# Fitting a minibinder to a ribbon-helix-helix domain-containing protein

The site on this ribbon-helix-helix domain-containing protein mixes hydrophobic side chains with acids, arginines and a polar loop. A binder has to cover the greasy parts without taking water away from polar groups and leaving them unpaired.

Target sequence: MEQRALKTRVLPPEASPAPGMDKRSLTIAGHRTSLALEAEFWDGLEEIAAQRSLTLPRLIAEIDRTRTATNLASAVRLAVLDHYRTRAGRTDLVA

Starting minibinder, 76 residues: SPSPAEVERNKDIMAYLARLSPQQVANAAFELKSKGPRVLDPFYEFLIRNLDMALRNGVISRRQFDERMRAIRGVL

Computed backbone of the complex, before any changes:
């Protein structure tokens, strides 16, 4: 089996200013909030929002309201990590 | 070594990864593998950075770190 270098030898993508980070401004509970997340976390949030028939700002507001994490970015990342973990385990865990 | 501010910002993530089994950590990465390297590579970097911080800050042992890294590499 061929050995791969996992030392994050990341080649820059095409001239993106902050590879892997997307900053978005949203209105959350009446406040303008800026949130920077890795692209896969934005994708995960959109999947959760679609599953719950919520807009992205509404989903983030719910995560913020119910969070136990110390900050919103952590709470959002935790929600997405948990979503991907449970999806990989199967959607039929409850049957 | 990561700054104290970076450690504080990510303490909940480090704790979360410590509570998961190595297989559970790898399952998250496996779900993203099908989305291609543009999505997968930054996610791997995120996982590795937080596991390294967790090791350096005593949240996980060297054995726990090695187990999780091995599981993540097995997804690649």
């Amino acid at each position: 089996m061929e050995q791969r270098a996992l030392k994050t030898r990341v080649l820059p993508p095409e001239a993106s200013p902050a590879p892997g980070m997307d900053k978005r401004s949203l209105t959350i509970a009446g406040h303008r909030t800026s949130l920077a997340l890795e692209a896969e976390f934005w994708d995960g949030l959109e999947e959760i929002a679609a599953q719950r028939s919520l807009t992205l700002p509404r989903l983030i507001a719910e995560i913020d309201r119910t969070r136990t994490a110390t900050n919103l970015a952590s709470a959002v990342r935790l929600a997405v990590l948990d979503h991907y973990r449970t999806r990989a385990g199967r959607t039929d865990l409850v049957a | 070594s990561p700054s104290p501010a970076e450690v504080e910002r990510n303490k909940d993530i480090m704790a979360y990864l410590a509570r998961l089994s190595p297989q559970q950590v790898a399952n998250a990465a496996f779900e993203l593998k099908s989305k291609g390297p543009r999505v997968l590579d930054p996610f791997y970097e995120f996982l590795i950075r937080n596991l390294d911080m967790a090791l350096r800050n005593g949240v996980i042992s060297r054995r726990q770190f090695d187990e999780r890294m091995r599981a993540i590499r097995g997804v690649l």

All structures and binding outcomes here are computed, not measured. Each variant makes substitutions in the template, the best binder so far, and is compared with it.

## Helices 2 and 3 of the binder

The substitution p.Ala28Ile enlarges a helix 2 residue that only grazes target Tyr84 and Arg85. Predicted affinity is much higher, and this becomes the template. Ile28 rests against target Leu81 and Arg85, probably filling space that a methyl group leaves empty. Binder Lys35 and Phe43 also gain contact with target Tyr84 and Val80, respectively.

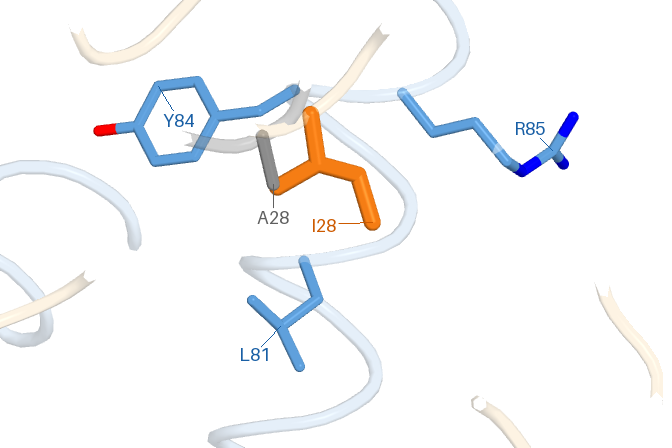
Here p.Ala28Ile has its old side chain in gray and the new one in orange, with target Leu81, Tyr84 and Arg85 in blue. The close-ups each come from a single predicted structure, whose polar contacts are dashed; the text follows the consensus of the predictions, so the two can differ.

Binder Glu31 lies against target Tyr84 and forms a salt bridge with Arg87. With p.Glu31Leu, the design comes out behind in the prediction. Leucine keeps the tyrosine contact but no longer touches the arginine, which may contribute.

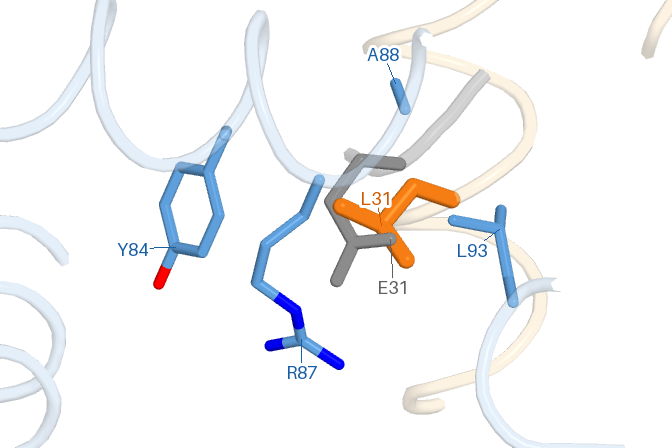
The p.Glu31Leu site is shown with target Tyr84, Arg87, Ala88 and Leu93.

On helix 3, p.Phe46Asn replaces a ring touching target Phe41, Arg77 and Leu81. This is expected to be a much weaker binder. Asparagine reaches only target Phe41 and the binder shifts, suggesting that a small amide covers this largely hydrophobic patch poorly.

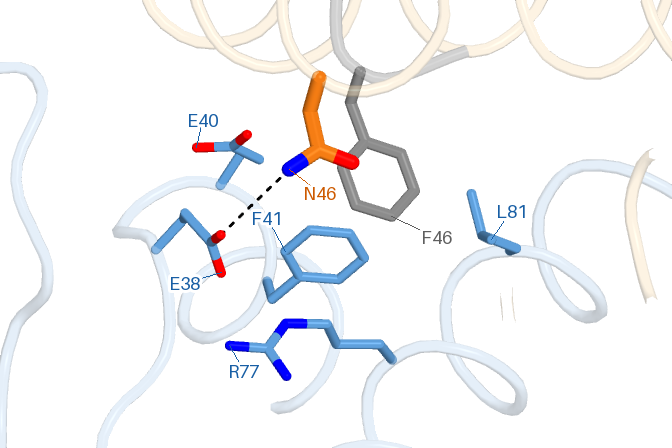
Target Glu38, Glu40, Phe41, Arg77 and Leu81 are drawn around p.Phe46Asn.

The substitution p.Asp41Arg reverses a helix 3 charge that has no lasting contact with the target. It comes out ahead in the prediction and is carried forward. Arginine finds no steady partner either, so contacts do not explain the gain.

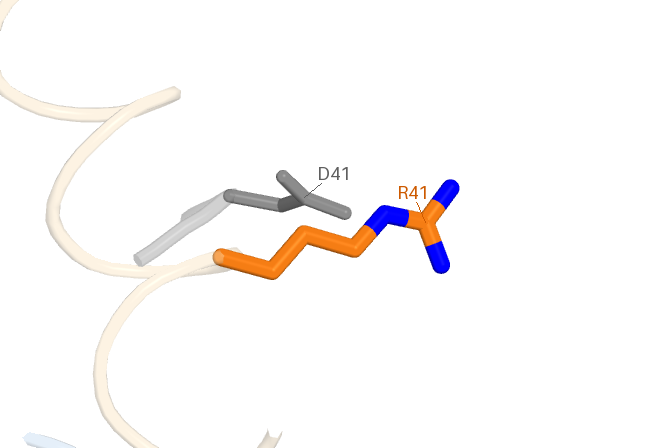
The p.Asp41Arg site has no target residue near enough to draw.

## The target's Thr70 loop and the helix bearing Tyr84

Binder Asp12, on helix 1, touches target Ala69, Thr70 and Ser74, and hydrogen-bonds to both the backbone and side chain of Thr70. The substitution p.Asp12Gly is predicted to destabilize the complex greatly. Glycine holds no contact and the binder moves, as if the carboxylate had been anchoring it. Glycine may also loosen the helix.

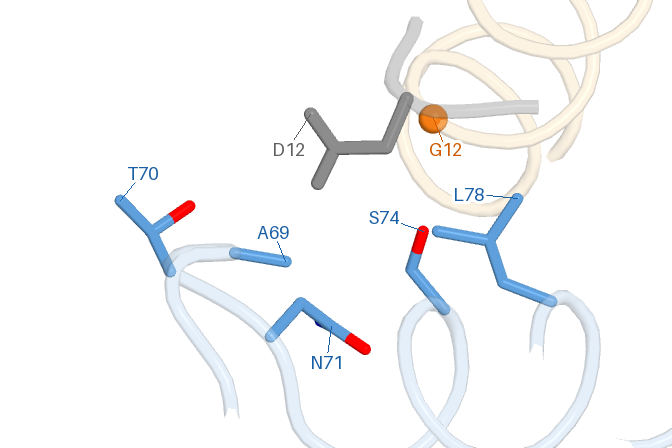
The view of p.Asp12Gly includes target Ala69, Thr70, Asn71, Ser74 and Leu78.

Pairing p.Asp12Asn with p.Phe43Trp alters that loop contact and a helix 3 ring nestled among target Glu40, Phe41, Val80, Leu81 and Tyr84. Predicted affinity is far lower, and no reliable bound arrangement emerges. Lost charge or extra bulk could be responsible.

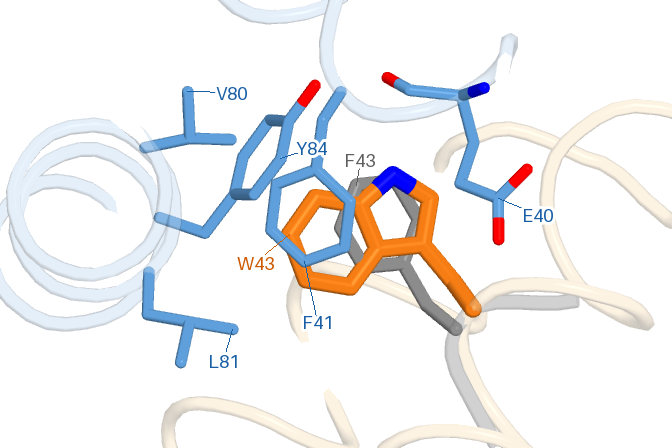
With the variant laid onto the template's pose, p.Phe43Trp appears beside target Glu40, Phe41, Val80, Leu81 and Tyr84.

Another variant combines p.Glu31Tyr, at the salt bridge to target Arg87, with p.Pro42Ala, at a helix 3 proline touching target Glu40. The prediction is essentially unchanged, and the template stays. Tyr31 lies against target Tyr84 and Arg87 without the bridge, while Ala42 still meets Glu40. The ring may be an adequate replacement, or the two effects may cancel.

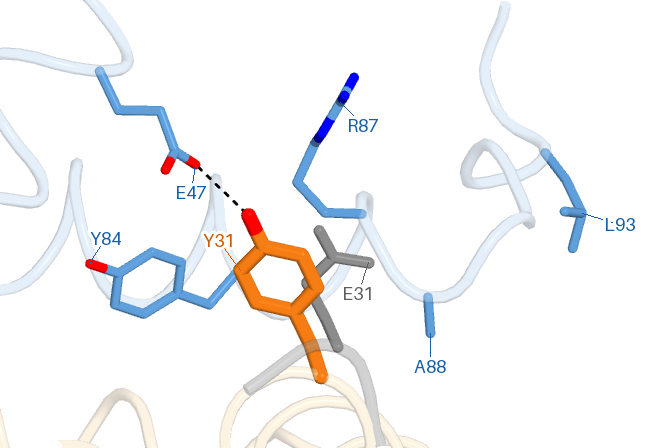
Target Glu47, Tyr84, Arg87, Ala88 and Leu93 frame p.Glu31Tyr.

The substitution p.Asp12Thr changes the partner of target Thr70, while p.Leu20Asp puts an acid in place of a binder loop leucine touching target Arg85. Together they come out far behind in the prediction. The binder cannot be placed with confidence, leaving no contacts to interpret.

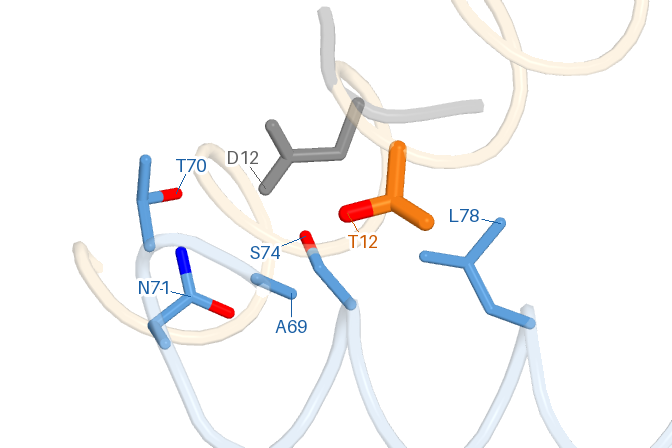
Laid onto the template's pose, p.Asp12Thr is shown with target Ala69, Thr70, Asn71, Ser74 and Leu78.

With p.Glu31Asp, the acid contacting target Tyr84 and Arg87 loses one methylene. A much weaker binder is expected. Both contacts persist, salt bridge included, so they do not explain the drop. Keeping the charge is evidently not enough.

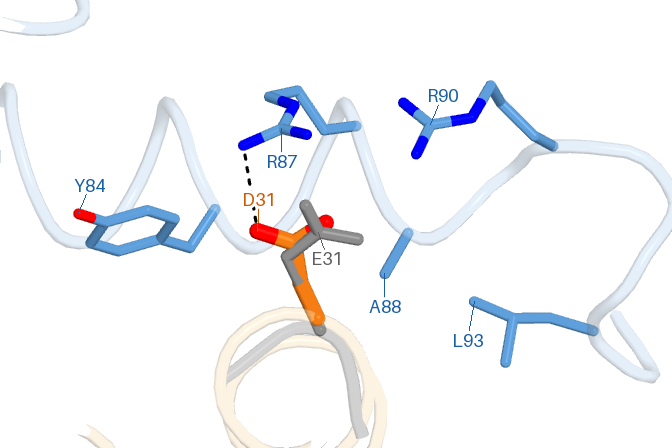
The p.Glu31Asp site appears with target Tyr84, Arg87, Ala88, Arg90 and Leu93.

Binder Lys35, on helix 2, forms a salt bridge with target Glu47 and leans on Tyr84. Reversing its charge through p.Lys35Asp lowers predicted affinity sharply. No dependable placement results, plausibly because a short acid faces repulsion where lysine found attraction.

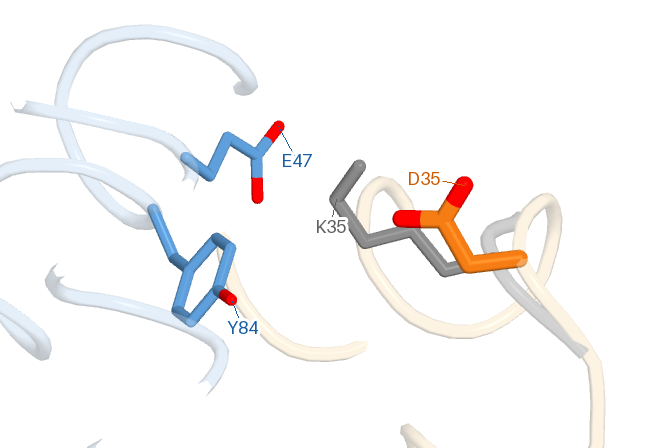
Target Glu47 and Tyr84 accompany p.Lys35Asp, laid onto the template's pose.

The pair p.Asp12Tyr and p.Phe30Met changes the acid bonded to target Thr70 and a helix 2 residue without a steady target partner. It is predicted to destabilize the complex severely, and the binding geometry is uncertain. Losing the loop hydrogen bonds is a likely cause, though an effect of Met30 cannot be excluded.

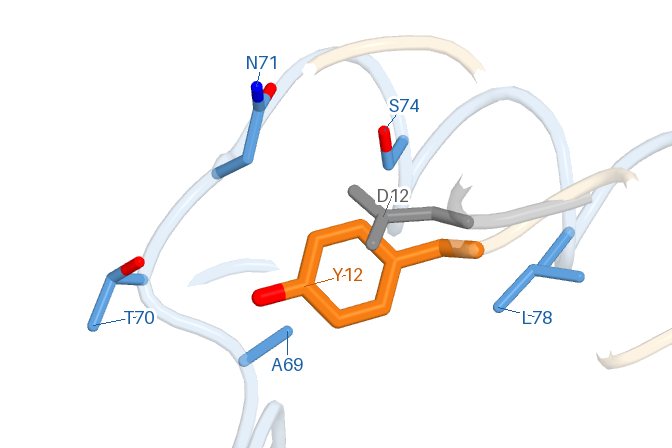
Target Ala69, Thr70, Asn71, Ser74 and Leu78 are shown with p.Asp12Tyr.

Combining p.Asp12Ile with p.Glu31Val puts branched hydrocarbons in place of the acids that engage target Thr70 and Arg87. The variant falls far behind in the prediction, with no trustworthy docking. Neither new side chain can hydrogen-bond, which may matter, but their effects cannot be separated.

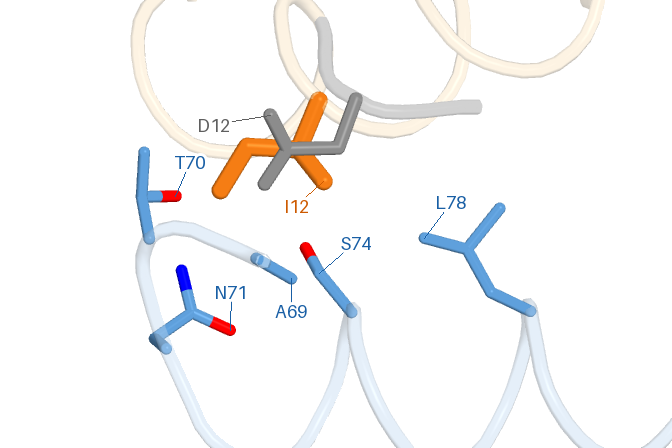
On the template's pose, the overlaid p.Asp12Ile appears with target Ala69, Thr70, Asn71, Ser74 and Leu78.

## Around target Arg85, Glu40 and Tyr84

On its own, p.Leu20Asp replaces the loop leucine beside target Arg85. Predicted affinity is about level, and the template is retained. Asp20 adds a salt bridge to that arginine while binder Gln24 loses touch with it, perhaps an even trade. This points to p.Asp12Thr as the main liability in the earlier pair.

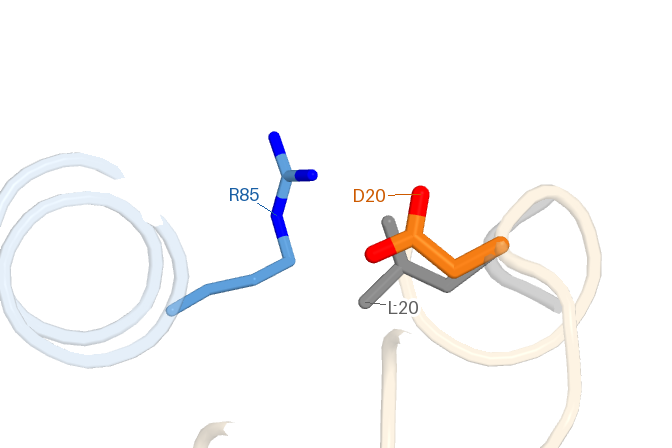
The p.Leu20Asp site is drawn with target Arg85.

The substitution p.Pro42Asp replaces the proline resting on target Glu40. The complex is predicted to be strongly destabilized. Asp42 sits close to that glutamate and the binder shifts, consistent with repulsion between carboxylates.

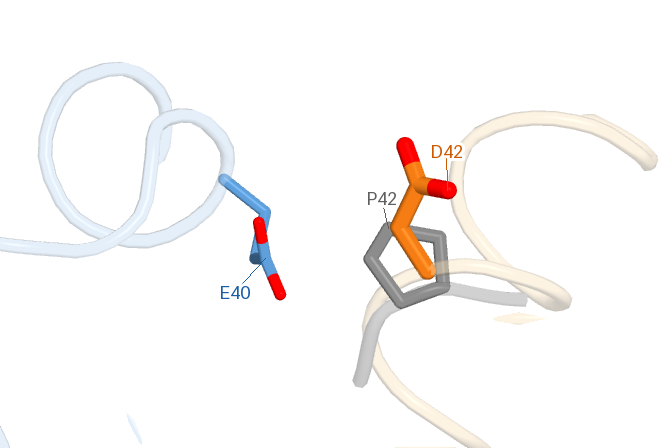
Target Glu40 is shown beside p.Pro42Asp.

In the template, binder Asn27 touches target Ala88, and binder Phe46 touches target Phe41 and Arg77. Making p.Asn27His and p.Phe46Met together is expected to give a weaker binder. His27 meets target Arg85 and hydrogen-bonds to the Arg87 backbone, while Met46 contacts target Phe41 and Leu81 but not Arg77. Losing the ring may outweigh the new bond, although neither substitution is isolated.

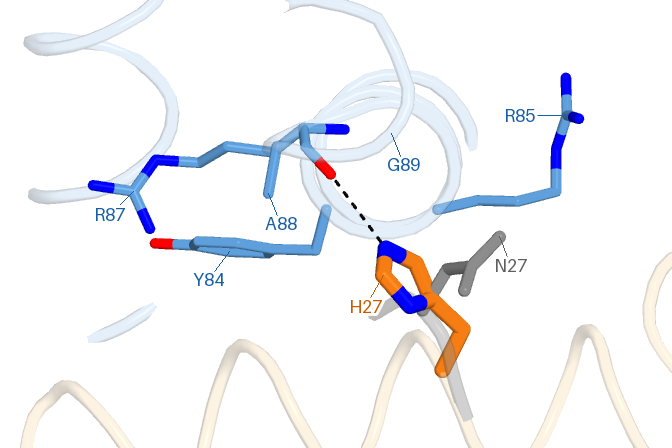
The view of p.Asn27His includes target Tyr84, Arg85, Arg87, Ala88 and Gly89.

With p.Asp12Phe and p.Leu32Ala, the partner of target Thr70 becomes aromatic and a helix 2 leucine touching target Tyr84 shrinks. Predicted affinity is much lower. The binder docks differently, with Phe12 against target Glu38, Glu40 and Phe41, and Ala32 against target Leu78. Loss of the loop anchor may permit this rearrangement.

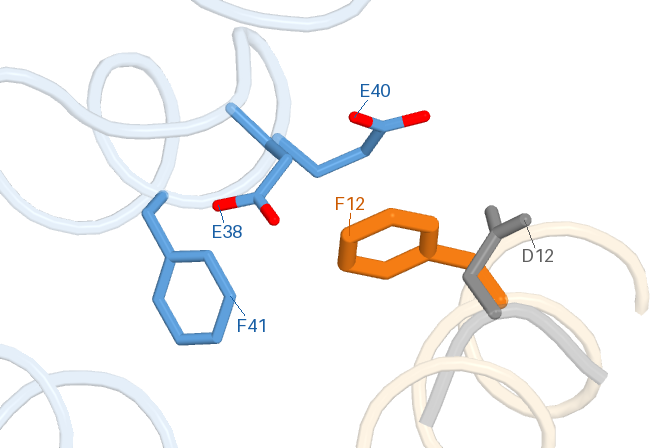
The old binder is laid onto the new pose to show p.Asp12Phe with target Glu38, Glu40 and Phe41.

The substitution p.Lys35Ala trims the lysine that reaches target Glu47 and Tyr84. It comes out far behind in the prediction. Alanine keeps neither contact, and binder Leu32 also loses target Tyr84. Since no repelling acid is introduced, lysine's own interactions appear to matter.

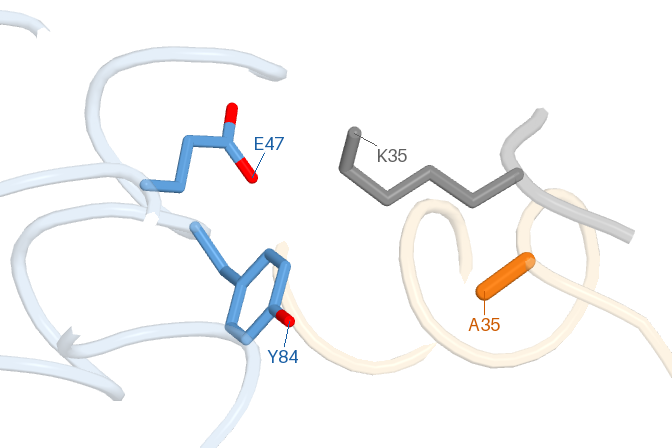
The p.Lys35Ala site appears with target Glu47 and Tyr84.

Together, p.Leu32Ala and p.Pro42Ala put alanines at positions touching target Tyr84 and Glu40, respectively. They are predicted to stabilize the complex, and both are kept. Each alanine retains its contact. Binder Arg38 gains a salt bridge to target Glu40, binder Arg9 a backbone hydrogen bond to target Asn71, and binder Phe46 a contact with target Leu81. Small, helix-friendly residues may let the binder settle better, but neither can take sole credit.

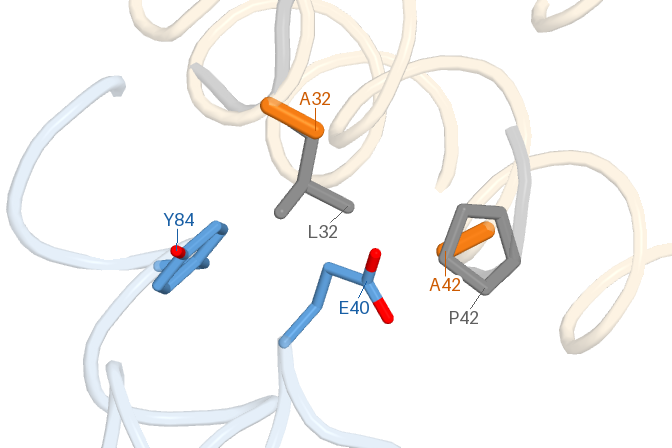
With the old binder laid onto the new pose, p.Pro42Ala and p.Leu32Ala appear beside target Glu40 and Tyr84.

## The whole interface

The best design carries p.Ala28Ile, p.Leu32Ala, p.Asp41Arg and p.Pro42Ala. Its interface is confidently modelled, and its predicted affinity is far higher than that of the starting design.

Final sequence: SPSPAEVERNKDIMAYLARLSPQQVANIAFEAKSKGPRVLRAFYEFLIRNLDMALRNGVISRRQFDERMRAIRGVL

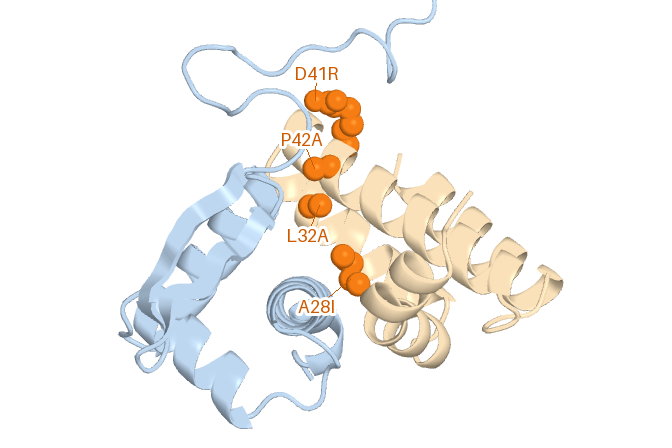
The final complex shows the target in pale blue and the binder in pale orange, with side chains that differ from the start as orange spheres.

The predictions favor a hydrophobic center over target Leu81 and Phe41, with isoleucine at binder position 28 and phenylalanine at 46. Binder Ile13, Tyr16 and Phe43 also cover this surface, though none is varied alone. Around that center, they favor specific polar partners on the binder: Asp12 for the target's Thr70 loop, Lys35 for target Glu47 and Tyr84, and glutamate over leucine or aspartate at 31, facing target Arg87.

They also favor alanines at binder positions 32 and 42 as a pair, and arginine over aspartate at 41, while position 20 accepts leucine or aspartate. The binder changes they disfavor most are replacing Asp12 or Lys35, shortening Glu31 to aspartate, putting a small polar residue at 46, and placing an acid at 42 beside target Glu40.